# A minibinder against an Ammonifex FeoA family protein

The starting design is an 85-residue minibinder that lays a short strand alongside a strand of its target, a FeoA family protein from Ammonifex. The target sequence may be a single domain of that protein.

Target sequence: MGEELVSLDRLAPGSSGVVVAVQGEARERLLDLGMVEGTTVEVARQGDPTLYRLRGYLLALRKSDACRVLVREVRNEKGSYRSLGR

Starting design: SEEEKKEEFMKEVKEEILKLFKEYGVPVSAKELGVHFSHDISPKEQRETLKEQFYELVKKYKGAKEIKKKIEKIVDKPFKEVFLQ

This is the structural model for those sequences.
């Protein structure tokens, strides 16, 4: 019960998350773009749109779409994000 | 169709950018140049996003100013010029 999910748009630059769910009307489209449950997504470059790295390519999403993607934050090698995402 | 023309434009841009980076000795993998865009991102925003991505890739290499200007020329090409050339 101590797990925390964050929306993809709140994932910090340089951090990664594993897709848990994709919500809303954009679900089908985001699945076609590669936002599939179990996929690891990294924030490559924050902005509007933000560039995400997944499955060997970059995907640009606006915050309005990124907020529909729920991820479980993955521990960084440096460890600092573990305390923020858990 | 318009979507096929957009795909061809992106392919041509990627190929020209790879050639440019090779000319200037900027190491890059093709996966760093391929950007997919959600449907709600306009062509103008797509071009700006591509330029920003390519600028980031070159900012630490010699000749970055010259490379950035050539990136602008490649990315800002009118859609129809890409298919007519």
């Amino acid at each position: 019960m101590g797990e925390e999910l964050v929306s993809l748009d709140r994932l910090a630059p340089g951090s990664s998350g594993v897709v848990v769910a994709v919500q809303g009307e954009a679900r089908e489209r985001l699945l076609d773009l590669g936002m599939v449950e179990g996929t690891t997504v990294e924030v490559a470059r924050q902005g509007d749109p933000t560039l995400y790295r997944l499955r060997g390519y970059l995907l640009a999403l606006r915050k309005s779409d990124a907020c529909r993607v729920l991820v479980r934050e993955v521990r960084n090698e440096k460890g600092s994000y573990r305390s923020l995402g858990r | 169709s318009e979507e096929e023309k957009k795909e061809e434009f992106m392919k041509e841009v990627k190929e020209e950018i790879l050639k440019l980076f090779k000319e200037y000795g900027v190491p890059v993998s093709a996966k760093e140049l391929g950007v997919h865009f959600s449907h709600d991102i306009s062509p103008k925003e797509q071009r700006e996003t591509l330029k920003e991505q390519f600028y980031e890739l070159v900012k630490k290499y010699k000749g970055a100013k010259e490379i950035k200007k050539k990136i602008e020329k490649i990315v800002d090409k009118p859609f129809k010029e890409v298919f007519l050339q």

Binder Gly34, His36 and Ser38 form backbone hydrogen bonds with target Leu58 and Ala60. The loop after the binder's strand meets target Arg29, Pro49 and Arg62, and the binder's second helix lies over target Arg45, Leu51 and Leu58.

All structures here are computer models of target and binder together, so every binding outcome is a prediction and not a measurement. Each variant is built on the parent, the best design up to that point, and compared with it. All changes are in the binder.

## The paired strand and the second helix

The first variant combines p.His36Val and p.Glu56Asp. His36, in the strand, rests against target Tyr57, while Glu56, in the helix, only grazes target Arg45. The pair is predicted to be advantageous and is carried forward. Val36 keeps the backbone hydrogen bonds and the Tyr57 contact and adds target Leu59, whereas Asp56 stays marginal in this model. Valine favors strands and suits a nonpolar neighbor, which may explain the gain, although this variant cannot separate the two changes.

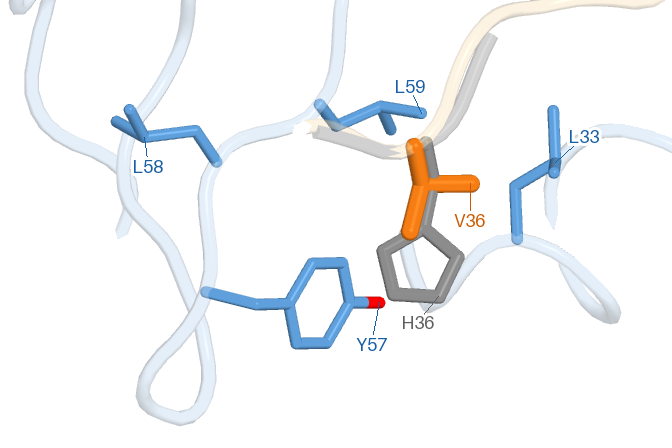
Close-up of p.His36Val with target Leu33, Tyr57, Leu58 and Leu59, showing the old side chain in gray, the new one in orange and target residues in blue. In every panel, a dashed line is a polar contact in that particular model; some don't hold up in repeat predictions, and the text doesn't count them.

The change p.Gln53His replaces a helix residue lying against target Leu51 and Leu58. Predicted binding is stronger, and His53 joins the parent. It touches the same two leucines, so the contacts alone do not explain the gain. A flat ring may simply cover them better than a flexible amide does.

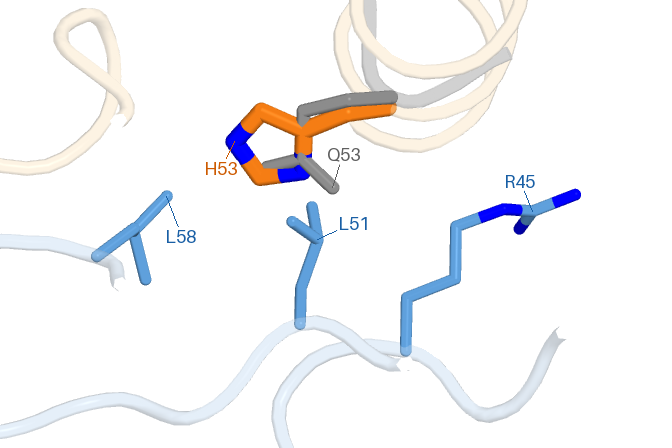
Position 53 in p.Gln53His, with target Arg45, Leu51 and Leu58.

## The ends of the strand and the neighboring helix

Binder Ser38, just past the strand, is the site of p.Ser38Leu. In the parent it hydrogen bonds to target Arg29 and Asp65, pairs with the Ala60 backbone and touches Leu61. The modelled interface deteriorates, and the change is dropped. Leu38 retains only the Leu61 contact. Binder Val36 gains target Leu33, but binder Asp40 no longer lies against Arg62. Leucine has no hydroxyl for the polar partners and is probably too bulky here.

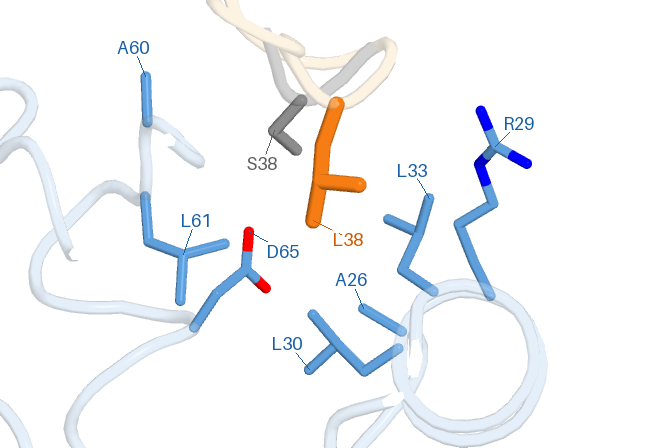
The p.Ser38Leu site, including target Arg29, Leu33, Ala60, Leu61 and Asp65.

In the helix, p.His53Met is paired with p.Asp56Gly. His53 covers target Leu51 and Leu58, and Asp56 forms a salt bridge with target Arg45 in the current parent. Predicted binding is weaker. Met53 reaches only Leu51, Gly56 has no lasting contact, and a salt bridge between binder Glu32 and target Arg53 disappears. Lost contacts or glycine's tendency to loosen helices could each be responsible.

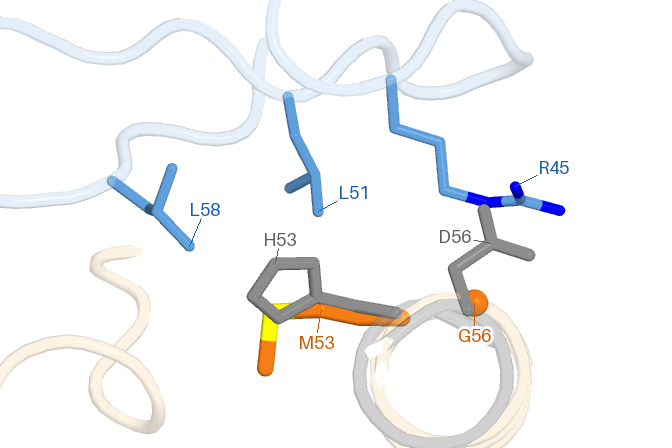
The changes p.His53Met and p.Asp56Gly beside target Arg45, Leu51 and Leu58.

Another variant combines p.Val35Thr and p.Ser38Thr, altering a strand residue that leans on target Leu58 and the serine bonded to Arg29, Ala60 and Asp65. The combination is predicted to be severely damaging. Thr35 still meets Leu58, and binder Gly34 regains its backbone bond to that residue, but Thr38 only brushes its neighbors despite having a hydroxyl. Its extra methyl may not fit, though added polarity at position 35 could also contribute.

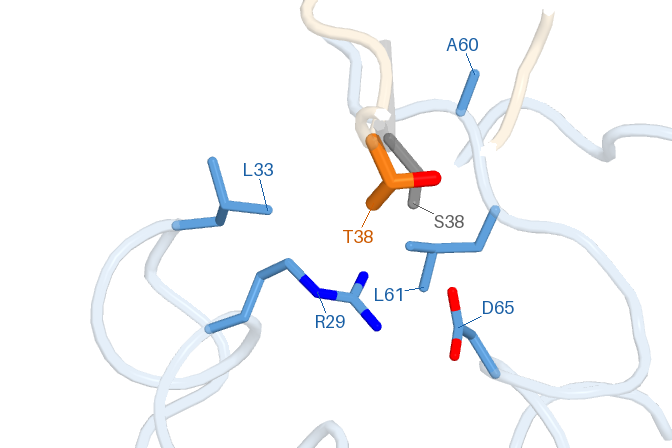
A view of p.Ser38Thr among target Arg29, Leu33, Ala60, Leu61 and Asp65.

## The loop beside target Arg62

The change p.Asp40Ser removes an aspartate that lies along target Arg62, forming a salt bridge and a backbone hydrogen bond with it, close to the like-charged target Asp65. It is predicted to be damaging. Ser40 keeps the backbone bond and gains a hydrogen bond to Asp65, but loses the salt bridge and side-chain packing. Binder Ser38 also releases Arg29, and binder Ile41 releases Arg62, suggesting that residue 40 helps position the whole loop.

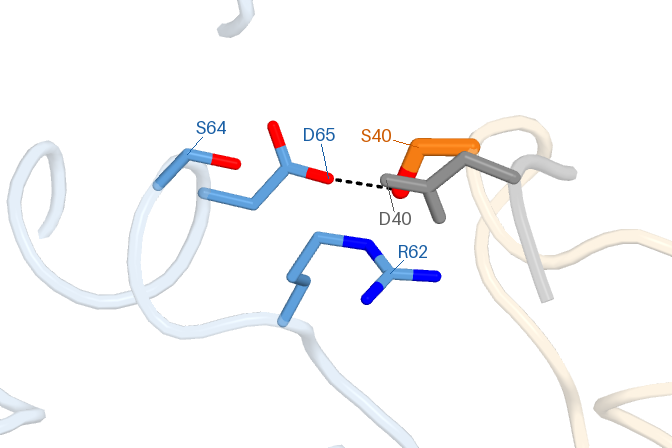
Close-up of p.Asp40Ser with target Arg62, Ser64 and Asp65.

The same aspartate is altered by p.Asp40Asn, together with p.Glu52Gln, which replaces a helix residue packed against and salt-bridged to target Arg45. The pair is predicted to be tolerated, with no clear gain, so the parent stays. Asn40 keeps the packing and backbone bond at Arg62 and hydrogen bonds to Asp65, while Gln52 hardly reaches Arg45. Shape may matter more than charge at position 40, or relief of the repulsion from Asp65 may offset the lost salt bridges.

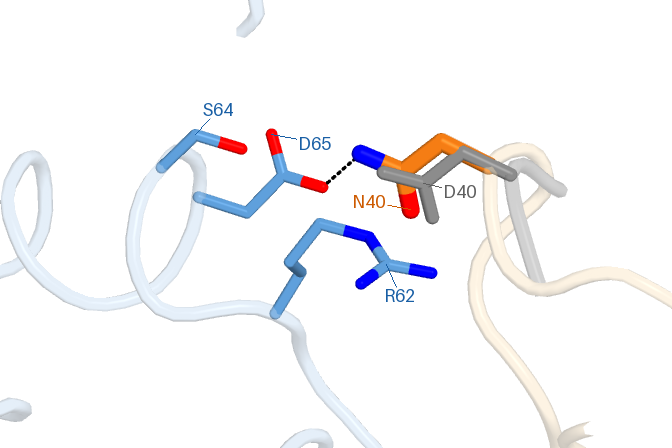
The p.Asp40Asn change next to target Arg62, Ser64 and Asp65.

Next, p.Val35Ile accompanies p.Asp40Ser, changing the residues that rest on target Leu58 and Arg62, respectively. The modelled interface deteriorates. Ile35 adds a contact with target Leu51, but Ser40 holds only its backbone bond. The same neighboring loop contacts vanish as with serine alone, along with binder Glu32's salt bridge. Ser40 could account for the outcome, so isoleucine's own effect remains unclear.

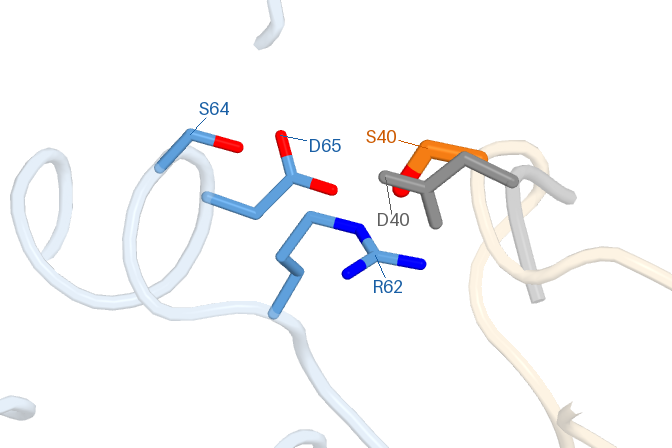
Target Arg62, Ser64 and Asp65 around p.Asp40Ser, in the variant that also carries p.Val35Ile.

## Along the strand and its flanks

In the loop before the strand, p.Lys31Ser shortens a residue that touches target Gly56. Predicted binding is essentially unchanged, and the parent keeps lysine. Ser31 makes the same contact, which apparently needs neither a long side chain nor a positive charge.

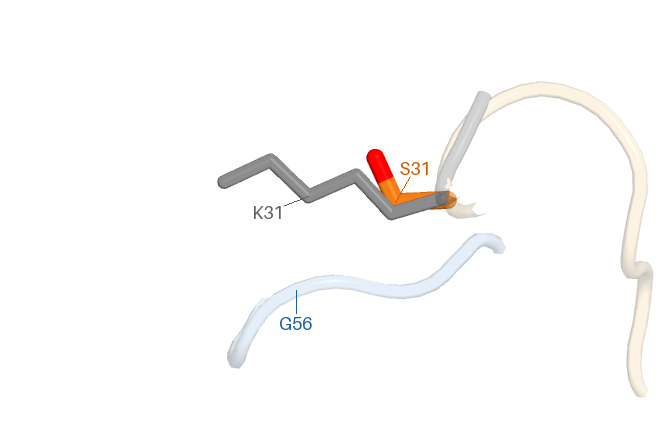
Binder position 31 in p.Lys31Ser, with target Gly56.

The change p.Val35Lys acts on the strand valine that sits against target Leu58. Predicted binding is much weaker. The variant cannot be placed on the target with confidence, so its contacts are unknown. A charged side chain is plausibly a poor match for this leucine-rich surface.

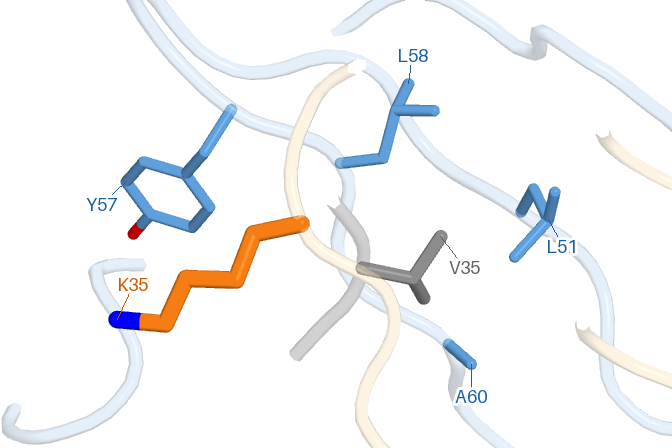
The p.Val35Lys variant laid onto the parent's pose, with target Leu51, Tyr57, Leu58 and Ala60.

With p.Asp56Glu, the helix residue salt-bridged to target Arg45 returns to its starting identity. The change is predicted to be neutral and is not adopted. Glu56 forms the same bridge, so either acid appears to serve. This also points to Val36 as the likelier source of the first variant's gain.

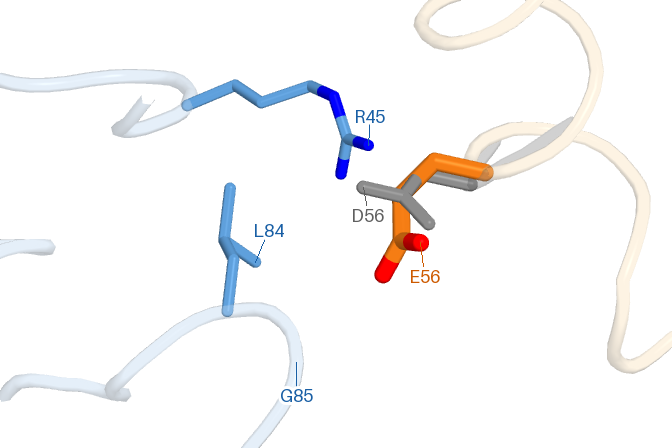
The p.Asp56Glu site with target Arg45, Leu84 and Gly85.

The changes p.Phe37Tyr and p.Asp56Gln come together. Phe37, in the strand, lies on target Ala60, and Asp56 pairs with Arg45. The modelled interface deteriorates. Tyr37 still covers Ala60 and binder Val35 gains target Leu51, but Gln56 scarcely contacts Arg45. The lost salt bridge is a plausible cause, though a cost from tyrosine's hydroxyl cannot be excluded.

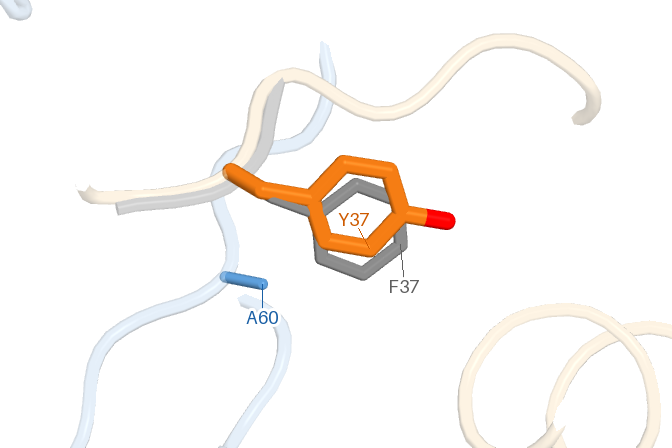
Close-up of p.Phe37Tyr with target Ala60.

Before the strand, p.Glu32Ala removes the glutamate that forms a salt bridge with target Arg53. This is predicted to be damaging. Ala32 merely skims target Leu58. With no other change present, the result suggests that the charge pair helps secure this end of the interface.

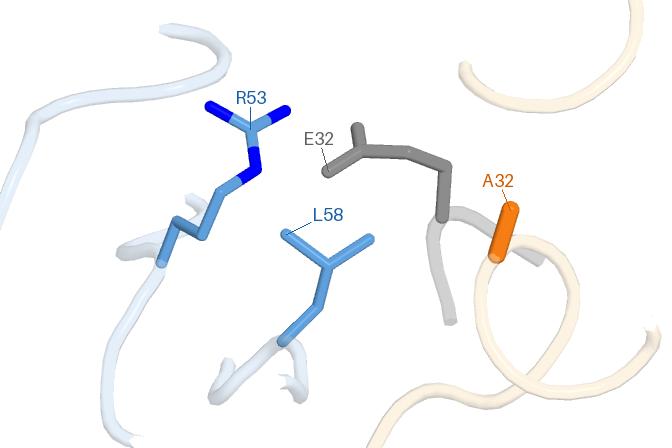
The p.Glu32Ala change near target Arg53 and Leu58.

At the start of the strand, p.Gly34Asn gives a side chain to a residue that only lightly touches target Leu58 in the parent. The modelled interface improves, and this variant becomes the parent. Asn34 lies against target Tyr57 and forms a backbone hydrogen bond with Leu58, although binder Val35 loses its Leu58 contact. The added surface and a less flexible backbone probably steady the strand pairing.

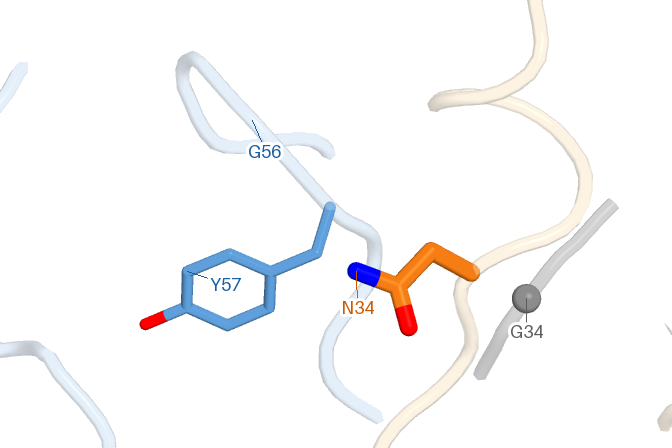
Position 34 in p.Gly34Asn, with target Gly56 and Tyr57.

## The loop after the strand and the helix face

The change p.Ser38His replaces the serine that hydrogen bonds to target Arg29, Asp65 and the Ala60 backbone. Predicted binding is far weaker. His38 keeps the Asp65 and Ala60 bonds and presses against Arg29, Leu33 and Leu61, but the Arg29 hydrogen bond is gone and binder Asp40 stops packing on Arg62. As with leucine, a larger side chain seems to disturb the loop, however many neighbors it touches.

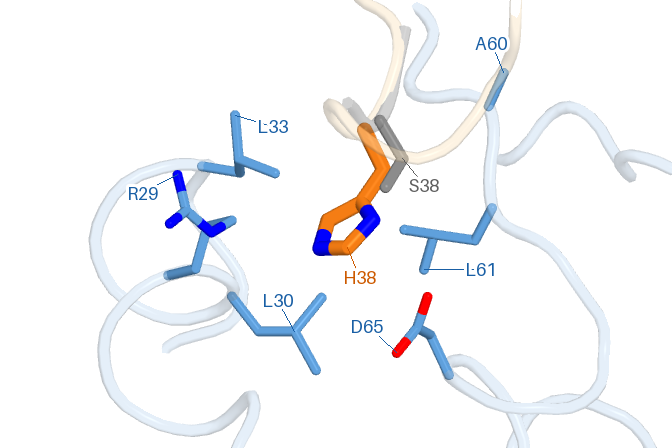
A view of p.Ser38His with target Arg29, Leu33, Ala60, Leu61 and Asp65.

In the helix, p.His53Pro alters the residue that now rests on target Leu51 alone. The modelled interface deteriorates sharply. Pro53 touches both Leu51 and Leu58, yet binder Glu32 loses target Arg53 and binder Asn34 loses Tyr57. Proline cannot donate a backbone hydrogen bond and likely distorts the helix, with effects that reach the strand.

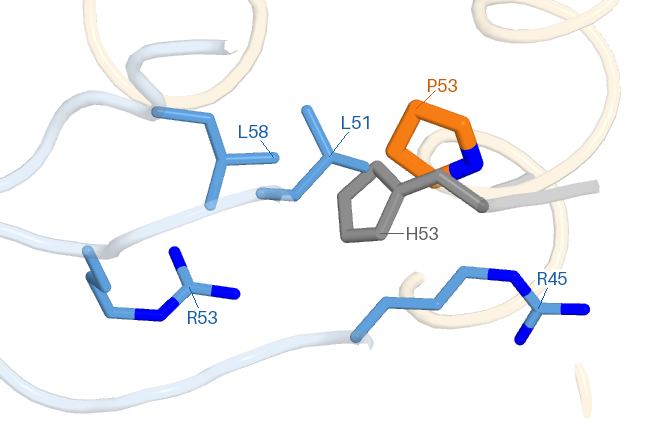
The p.His53Pro site with target Arg45, Leu51, Arg53 and Leu58.

The loop takes two changes in p.Ser38Gly and p.Asp40Glu, at the serine bonded to target Arg29 and Asp65 and the aspartate bridged to Arg62. Together they are predicted to be damaging. Gly38 retains only the backbone bond to Ala60. Glu40 keeps its packing and backbone bond at Arg62 but makes no salt bridge and remains near Asp65. Either loss could explain the result.

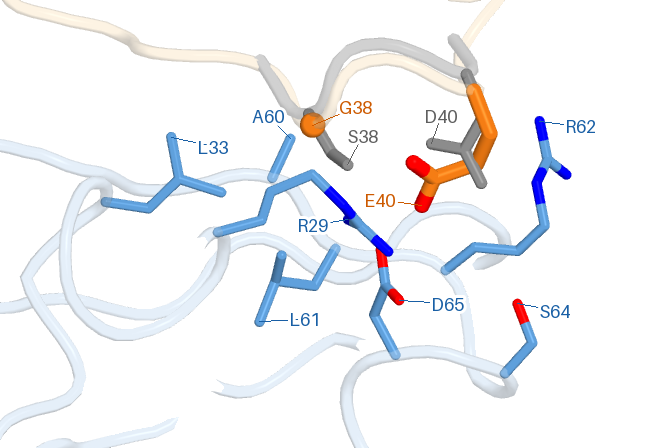
The changes p.Ser38Gly and p.Asp40Glu, with target residues including Arg29, Ala60, Arg62 and Asp65.

The change p.Ile41Lys replaces a loop residue nestled among target Pro49, Ala60 and Arg62. Predicted binding is much weaker. Lys41 finds no stable partner, and binder Asp40 and Glu52 stop packing against their arginines, while binder Thr49 picks up target Pro49. Lysine probably both forfeits a hydrophobic anchor and is repelled by Arg62.

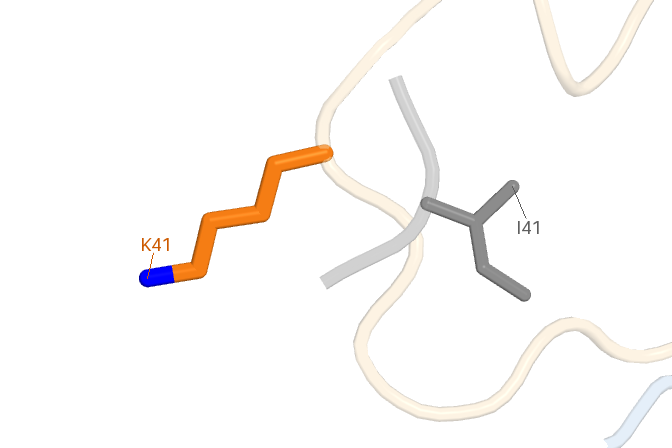
Close-up of p.Ile41Lys, with the parent binder laid onto the variant's pose and no target residues drawn.

With p.His53Tyr, a larger ring replaces the histidine on target Leu51. The change is predicted to be tolerated but offers no clear advantage, and His53 stays. Tyr53 spreads across Arg45, Leu51 and Leu58, while binder Lys31 loses target Gly56 and binder Glu52 packs less against Arg45. The gains and losses may cancel.

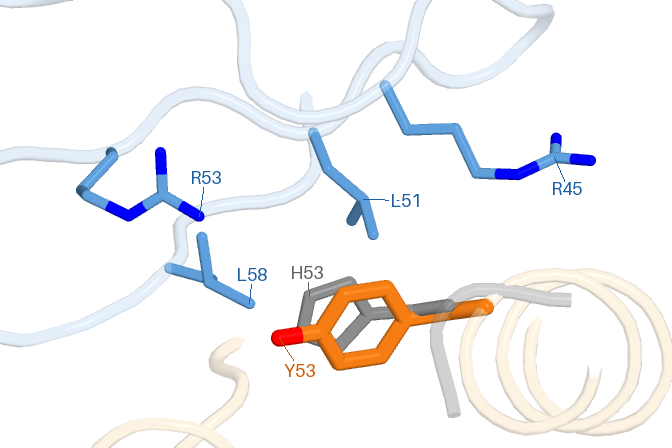
Position 53 in p.His53Tyr, with target Arg45, Leu51, Arg53 and Leu58.

## What the target wants from a binder

The best design carries p.Gly34Asn, p.His36Val, p.Gln53His and p.Glu56Asp. Its interface is modelled with confidence, and its predicted binding is far stronger than that of the starting design.

Final design: SEEEKKEEFMKEVKEEILKLFKEYGVPVSAKELNVVFSHDISPKEQRETLKEHFYDLVKKYKGAKEIKKKIEKIVDKPFKEVFLQ

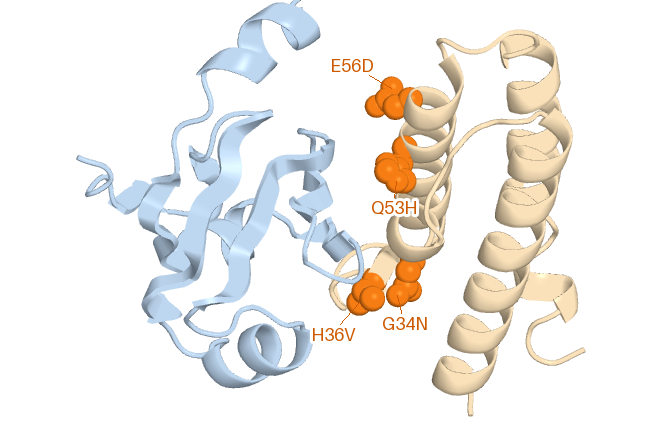
The whole final complex, with the target in pale blue, the binder in pale orange and side chains that differ from the start as orange spheres.

The predictions favor a binder strand that pairs with the backbone of target Leu58 and Ala60. Asn34 and Val36 cover target Tyr57, with Val36 also reaching Leu59. Position 35 appears best kept nonpolar, and Phe37 lies over Ala60.

In the following loop, they favor a small hydrogen-bonding serine at position 38 for target Arg29 and Asp65, aspartate or possibly asparagine at 40 along Arg62, and a hydrophobic isoleucine at 41. On the helix, a histidine or tyrosine ring at 53 suits target Leu51. Acidic residues complement the target's arginines, most clearly binder Glu32 with target Arg53, and probably either acid at 56 with Arg45. Position 31 accepts serine as well as lysine.

The models argue against lysine at 35 or 41, larger side chains at 38, serine at 40, alanine at 32 and proline at 53. Extra contacts at one position do not make up for unsettling the loop or the helix around it.